# Recognizing an acidic strand on a WbuC cupin protein

A glutamate, the first of three in a row, lay on a β-strand at the heart of this binding site, with hydrophobic side chains nearby. The target was a WbuC family cupin fold metalloprotein from Prevotella denticola, and the binder was an antibody Fv. All structures and outcomes here were computed, and none was checked by experiment.

Target: MNPCQSLLNVLESGTIVPIHRHTHTAETYILLRGKFRMFFYNDNKDIAEEEVLDVNEGNYGTHIPIGVWHSMEVRGTLLFSK

Starting design: VH: EVQLQQSGAELVKPGASVKLSCTASGFTITDSKMHWVKQRPEQGLEWIGRIDPVLGLTKYDPKFQGKATITADTSSNTAYLQLSSLTSEDTAVYYCARGIILDYWGQGTTLTVSS VL: DIVLTQSQKFMSTSVGDRVSVTCKASQNIGSILAWYQQKPGQSPKALIYSASTRASGVPDRFTGSGSGTDFTLTISNVQSEDLAEYFCQQLKDYPRTFGGGTKLEIK

Predicted starting complex, target first:
């Protein structure tokens, strides 16, 4: 298996992804349409920052580094790669 | 240990441009968002903008649209702030800071715009 | 833009006292507020995240409270090294605005 290949994943509107983190992978999220709310958390799992993606405003993506606690609410069509 | 080392003080003439640098060590800038903040003695802290170094996507305070350009070079682990058409209002200390939470700040770069 | 108002620009206190620095947001920001300390001649340093979570290495005498629009940084048992300017910042929306700052003087 080629370890450099990533699966392209799709999240649809109405999806709520609970707080979690990935200790060995980073993720890149690209919004195709609509709006998307990402919440970043400190190490105590308290909300520390909110990021709103809106294709119409040109803020269409975000990268989530390895180990960062996050959750999201999808109000559009979101692609992501690990 | 985490460090953000900023370029040295600048003395420039009105109308010129300047490019300030912020080099990270102890982490890679792809592990964060990189922010720039302006401070004038009586104006406090003003958020200029930030860059996502992986995607190259920026957000700016509208007050700095057209004035500031934030870039990043992942190969040199460096973020940059370019300021154009300088005026005396641009005289300030400029800080870089890493996000997502602004937990570490550089030492600041003093920019003086003088005729 | 979300405006953060720190209504007192200057405050004076004495060692051992309890002092509170306030920050009021122009709209509901939940708990997505940070506090920073800037000592004379230094860069800002994070004190509080998420309205009430202390950053690493910050003494227990610094506490943050509030949610929605009204936030408070409380310094109990004030020490001489607490001489600084204190800023709030919201991370709910863009631009990531700061409050105007509160300079704390120690008598």
């Amino acid at each position: 298996m080629n370890p450099c290949q990533s699966l392209l994943n799709v999240l649809e509107s109405g999806t709520i992804v609970p707080i979690h983190r990935h200790t060995h992978t980073a993720e890149t999220y690209i919004l195709l349409r609509g709006k998307f709310r990402m919440f970043f958390y400190n190490d105590n799992k308290d909300i520390a920052e909110e990021e709103v993606l809106d294709v119409n405003e040109g803020n269409y993506g975000t990268h989530i580094p390895i180990g960062v606690w996050h959750s999201m609410e999808v109000r559009g069509t979101l692609l992501f790669s690990k | 240990e985490v460090q953000l080392q900023q370029s040295g003080a600048e003395l420039v003439k009105p109308g010129a441009s300047v490019k300030l640098s912020c080099t990270a060590s102890g982490f890679t800038i792809t592990d964060s968002k990189m922010h720039w903040v302006k401070q004038r003695p009586e104006q406090g802290l003003e958020w200029i903008g930030r860059i996502d170094p992986v995607l190259g996507l920026t957000k700016y305070d509208p007050k700095f649209q057209g004035k500031a350009t934030i870039t990043a070079d992942t190969s040199s682990n460096t973020a940059y702030l370019q300021l154009s058409s300088l005026t005396s209002e641009d005289t300030a200390v400029y800080y870089c800071a890493r996000g997502i939470i602004l937990d570490y700040w550089g030492q600041g770069t003093t920019l003086t715009v003088s005729s | 833009d979300i405006v953060l108002t720190q209504s007192q620009k200057f405050m004076s206190t004495s060692v051992g006292d309890r002092v509170s620095v306030t920050c009021k947001a122009s709209q509901n920001i939940g708990s997505i507020l940070a506090w920073y300390q800037q000592k004379p001649g230094q860069s800002p340093k994070a004190l509080i995240y998420s309205a009430s979570t202390r950053a690493s290495g910050v003494p227990d005498r610094f506490t943050g409270s509030g949610s929605g629009t009204d936030f408070t940084l409380t310094i109990s048992n004030v020490q001489s090294e607490d001489l600084a300017e204190y800023f709030c910042q919201q991370l709910k929306d863009y631009p990531r605005t700061f409050g105007g700052g509160t300079k704390l003087e120690i008598k």

The prefixes H: and L: mark the antibody's heavy and light chains, and unprefixed residues belong to the target. Numbering runs sequentially along each chain.

## 1. L:I32L and L:R96S

In CDR-L1, L:I32 packed against I47, A48 and E49. In CDR-L3, L:R96 formed salt bridges with E49 and E51 and hydrogen-bonded to the E50 backbone. The variant was predicted to bind far worse than the start. It had no reliable placement on the target, so lost charge pairing and a poorly fitting leucine both remained possible causes.

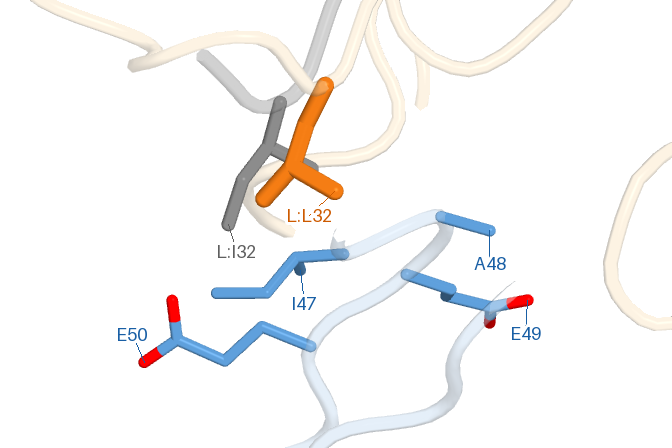
L:I32L beside I47, A48, E49 and E50, with the old side chain gray, the new one orange and target residues blue. Throughout, dashed lines are the polar contacts of just the one model drawn; the text follows the consensus of the predictions, so the two can differ.

## 2. H:L57F and L:I32L

H:L57, in CDR-H2, rested on Y60 and G61, while L:I32 lay along I47 to E49. Predicted binding fell steeply, and no convincing complex emerged. The recurrence of L:I32L cast suspicion on leucine's branching, although the larger phenylalanine could also have been responsible.

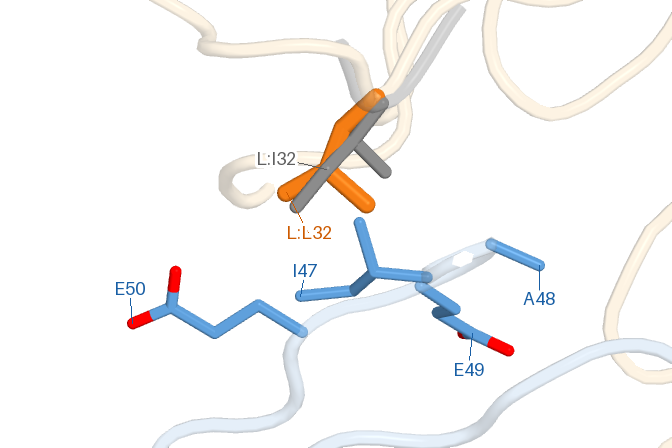
L:I32L near I47, A48, E49 and E50.

## 3. H:I100L and L:R96N

H:I100, in CDR-H3, touched F40, E49 and V68, and L:R96 paired with the glutamates. This variant was predicted to bind about as well as the start, which was retained. The leucine packed on F40, P65 and V68, its backbone bonded to E49, and H:K33 gained a hydrogen bond to T62. The asparagine made no lasting contact. Either the arginine was dispensable or these gains offset its loss.

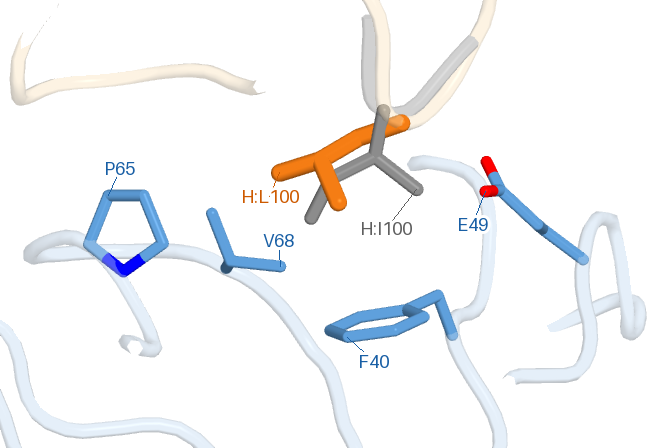
H:I100L among F40, E49, P65 and V68.

## 4. H:K59R and L:S50K

H:K59, in CDR-H2, leaned on N59. L:S50, in CDR-L2, touched D46 and hydrogen-bonded to N42 and the I47 backbone. The pair was predicted to bind much worse, and its position on the target was uncertain. Lysine may have been too long for the serine's niche, but neither change was tested alone.

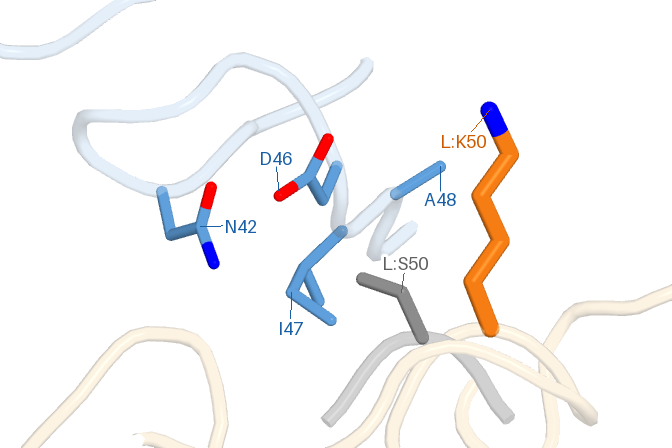
L:S50K next to N42, D46, I47 and A48.

## 5. H:L55R

The CDR-H2 residue H:L55 covered T28, G61 and T62. With arginine there, the antibody was predicted to bind worse and lacked a dependable binding mode. A long, charged side chain probably suited this uncharged patch less well than a compact hydrophobic one.

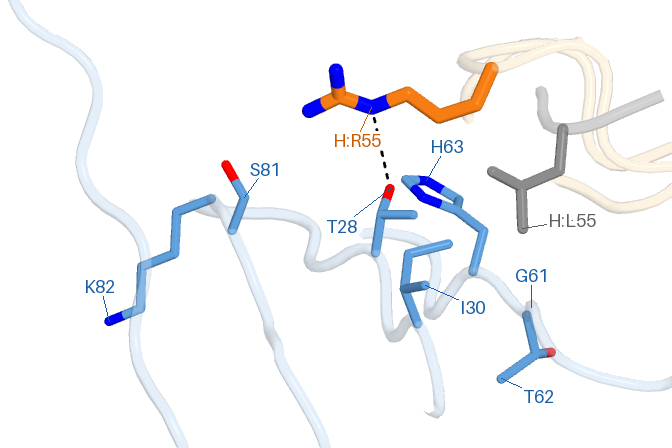
H:L55R with T28, I30, G61, T62 and H63.

## 6. H:I100F and H:I101M

H:I100 contacted F40, E49 and V68, and its neighbor H:I101 touched A48. The variant was predicted to bind better and became the best design so far. Phenylalanine packed against F40 and P65, while methionine reached N42 as well as A48. Hydrogen bonds also appeared from H:K33 to T62 and from H:R50 to N59. An aromatic ring and a flexible chain plausibly covered this surface more fully, though their contributions could not be separated.

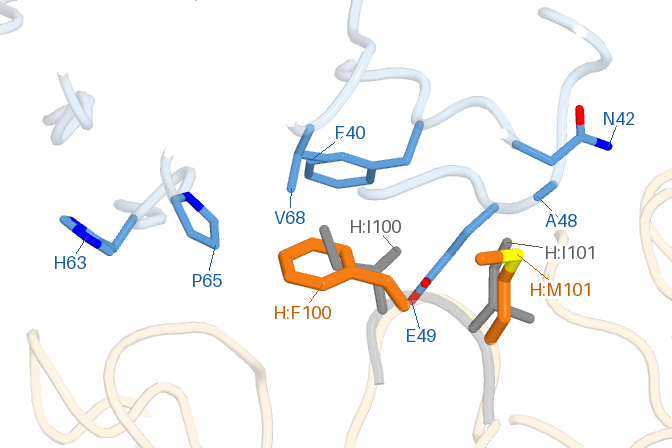
H:I100F and H:I101M facing F40, N42, A48, P65 and V68.

## 7. H:D52Q

H:D52, in CDR-H2, hydrogen-bonded to the H63 backbone. Glutamine left predicted binding essentially unchanged and was not kept. It packed on H63 instead, while H:K33 traded its bonds to T62 and H63 for salt bridges with E49 and E51. Removing the aspartate's charge may have freed the lysine to make a roughly even exchange.

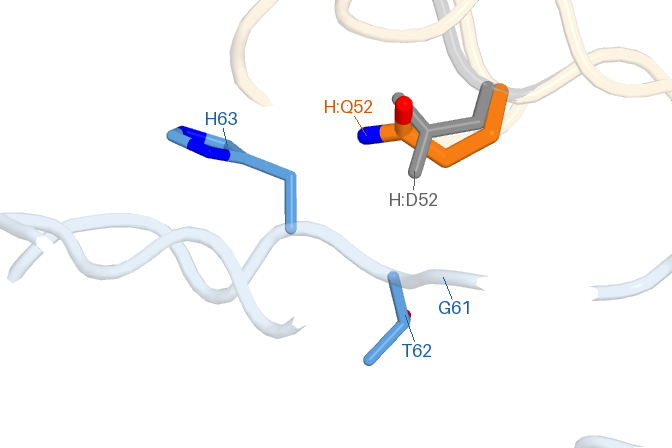
H:D52Q alongside G61, T62 and H63.

## 8. H:K33Y

From CDR-H1, H:K33 hydrogen-bonded to T62 and the H63 backbone. The tyrosine variant was predicted to bind worse than the best design so far. It kept the T62 bond but lost the one to H63. Also lost were the contacts of H:R50 with N59, H:L55 with I30 and L:S50 with the D46 backbone. The ring probably disturbed the fit while removing a positive charge near the glutamates.

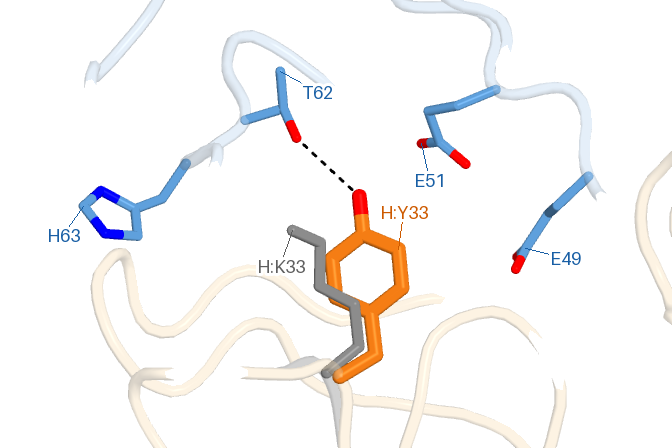
H:K33Y near E49, E51, T62 and H63.

## 9. H:K59N

H:K59 lay against N59 in a target loop. Shortening it to asparagine made no appreciable difference to predicted binding, and lysine stayed. The new residue only grazed N59, suggesting that the lysine's contact had contributed little.

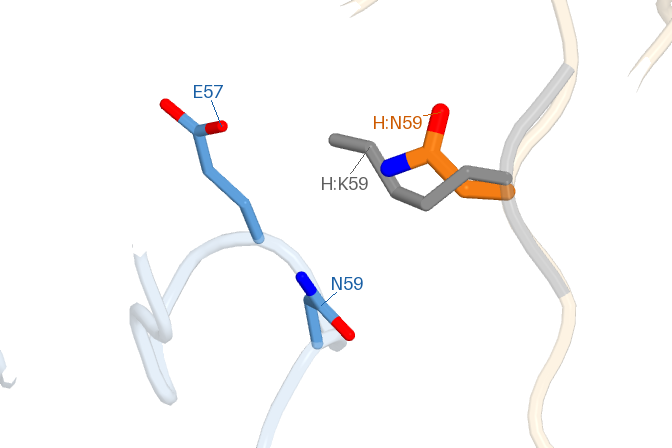
H:K59N opposite E57 and N59.

## 10. L:S50R and L:R96E

L:S50 hydrogen-bonded to N42 and the backbone of D46 and I47, while L:R96 engaged E49, E50 and E51. The prediction was for far worse binding, with no trustworthy complex, and both changes were dropped. Arginine may have crowded the loop, and glutamate would have faced like charges. Either could explain the result.

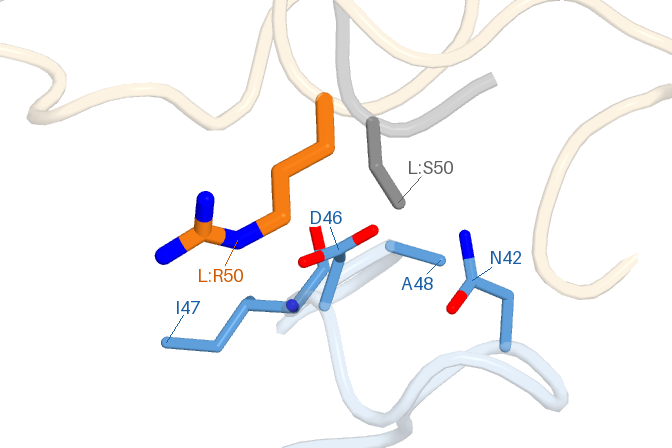
L:S50R beside N42, D46, I47 and A48.

## 11. L:Y49M and L:S50L

The framework residue L:Y49 just brushed N42, next to the hydrogen bonds of L:S50. This variant was predicted to bind far worse and found no settled position. Every larger replacement for L:S50 had now fared badly, whether charged or hydrophobic. That suggested a tight polar niche, although each had come with a second change.

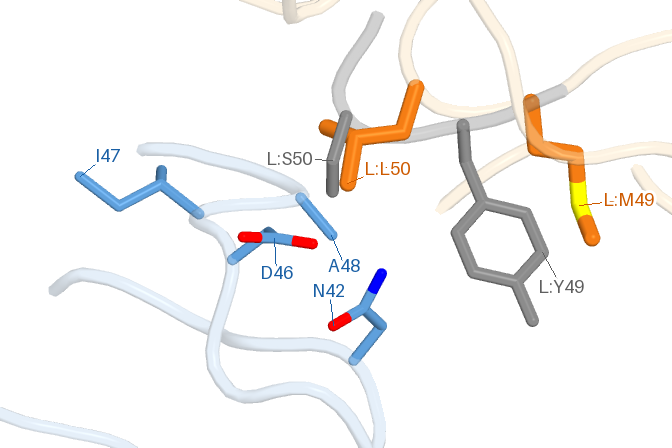
L:S50L and L:Y49M near N42, D46, I47 and A48.

## 12. H:L102I and L:I32V

H:L102, in CDR-H3, had no persistent target contact, whereas L:I32 packed on I47, A48 and E49. Together the changes were predicted to improve binding, and both were carried forward. H:I102 also stayed clear of the target, and valine retained I47 and E49. Backbone hydrogen bonds formed from H:M101 to E49 and from L:K92 to R37, and L:D93 gained a salt bridge with R37. The L:T53 bond to D46 and the L:R96 bridge to E51 disappeared. Valine, smaller but still β-branched, may have let the strand settle closer, though H:I102 could have reshaped its own loop.

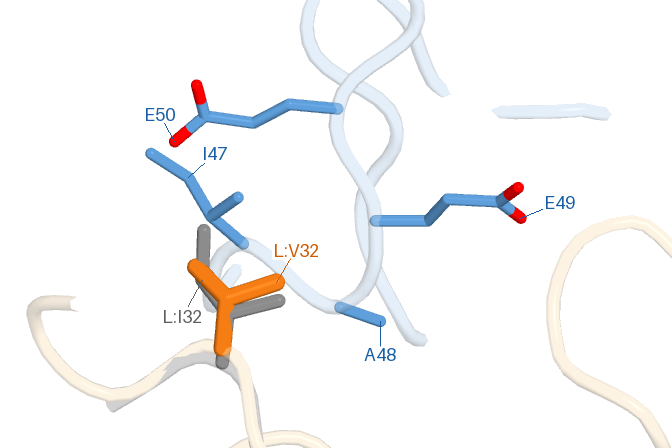
L:I32V against I47, A48, E49 and E50.

## 13. H:K59Y

By this stage H:K59 formed a salt bridge with E57 besides touching N59. Tyrosine was predicted to bind better, giving a new best design so far. It hydrogen-bonded to E57 and packed on N59, which H:L57 now touched too. Since asparagine had earlier made little difference, charge seemed less useful here than a broad ring with a polar tip.

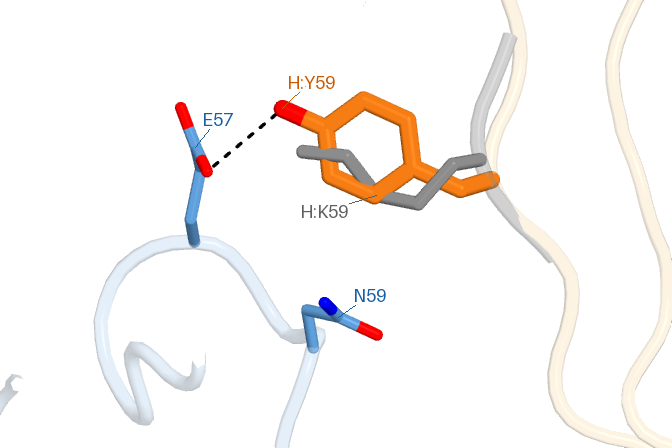
H:K59Y with E57 and N59.

## 14. H:F100Q

H:F100 packed against F40, P65 and V68. Predicted binding held about level with glutamine, so phenylalanine remained. Glutamine kept the F40 contact and hydrogen-bonded to E49, while H:M101 lost its backbone bond to that residue. A polar contact apparently could substitute for some hydrophobic packing.

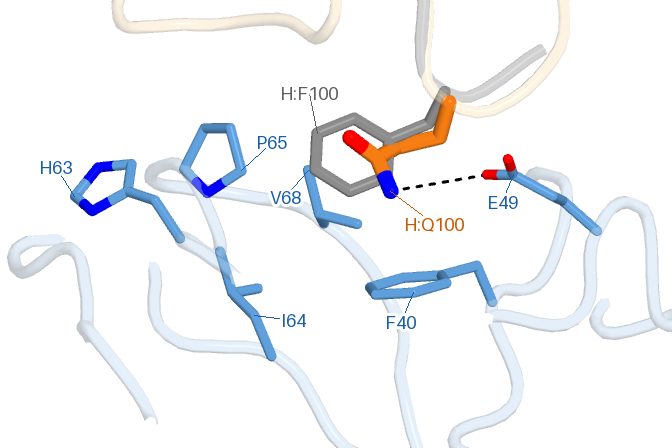
H:F100Q among F40, E49, P65 and V68.

## 15. H:V54Y and L:D93Q

H:V54, in CDR-H2, touched H63, and L:D93, in CDR-L3, paired with R37. The variant was predicted to bind far worse and was set aside. Tyrosine still packed on H63, but glutamine made no stable contact and L:K92 lost its backbone bond to R37. New packing of H:D31 on P65 and L:K92 on E50 did not compensate. Losing the hold on R37 was a plausible cause, but the tyrosine's bulk could not be excluded.

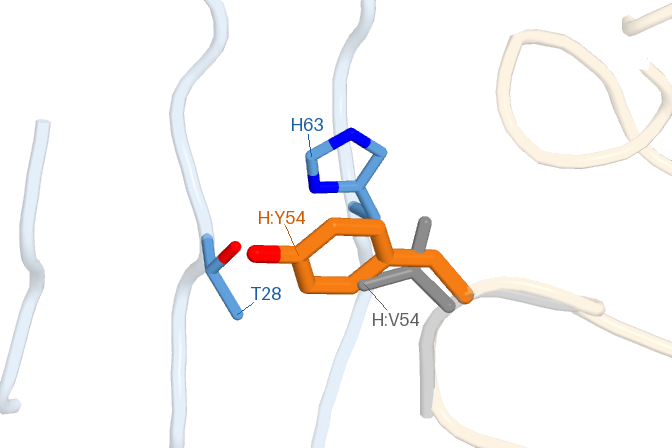
H:V54Y near T28 and H63.

## What the target favors

The best design overall was variant 13, carrying H:K59Y, H:I100F, H:I101M, H:L102I and L:I32V. It was predicted to bind far better than the start, with a confidently modelled interface.

Final design: VH: EVQLQQSGAELVKPGASVKLSCTASGFTITDSKMHWVKQRPEQGLEWIGRIDPVLGLTYYDPKFQGKATITADTSSNTAYLQLSSLTSEDTAVYYCARGFMIDYWGQGTTLTVSS VL: DIVLTQSQKFMSTSVGDRVSVTCKASQNIGSVLAWYQQKPGQSPKALIYSASTRASGVPDRFTGSGSGTDFTLTISNVQSEDLAEYFCQQLKDYPRTFGGGTKLEIK

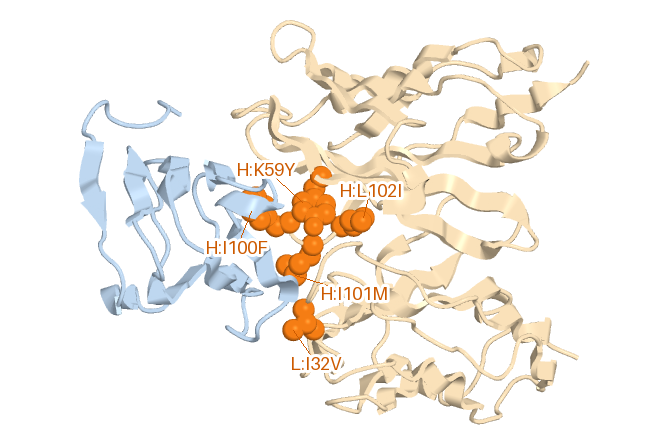
The final complex, with the target pale blue, the binder pale orange and side chains that differ from the start as orange spheres.

The predictions favored meeting the E49 to E51 strand with positive side chains at H:R50, L:K92 and L:R96, a hydroxyl at L:Y94, and backbone hydrogen bonds from H:M101 and L:L91. Around T62 and H63, they preferred lysine at H:33 and leucine at H:55, while H:Y59 offered N59 a ring and E57 a hydroxyl. H:100 accepted phenylalanine or glutamine against F40, beside a flexible methionine at H:101.

With less certainty, because the changes came in pairs, they favored a small β-branched residue at L:32, serine at L:50 and an acid at L:93 facing R37. The clearest things to avoid were arginine at H:55 and tyrosine at H:33, followed more tentatively by bulk at L:50, leucine at L:32 and negative charge at L:96.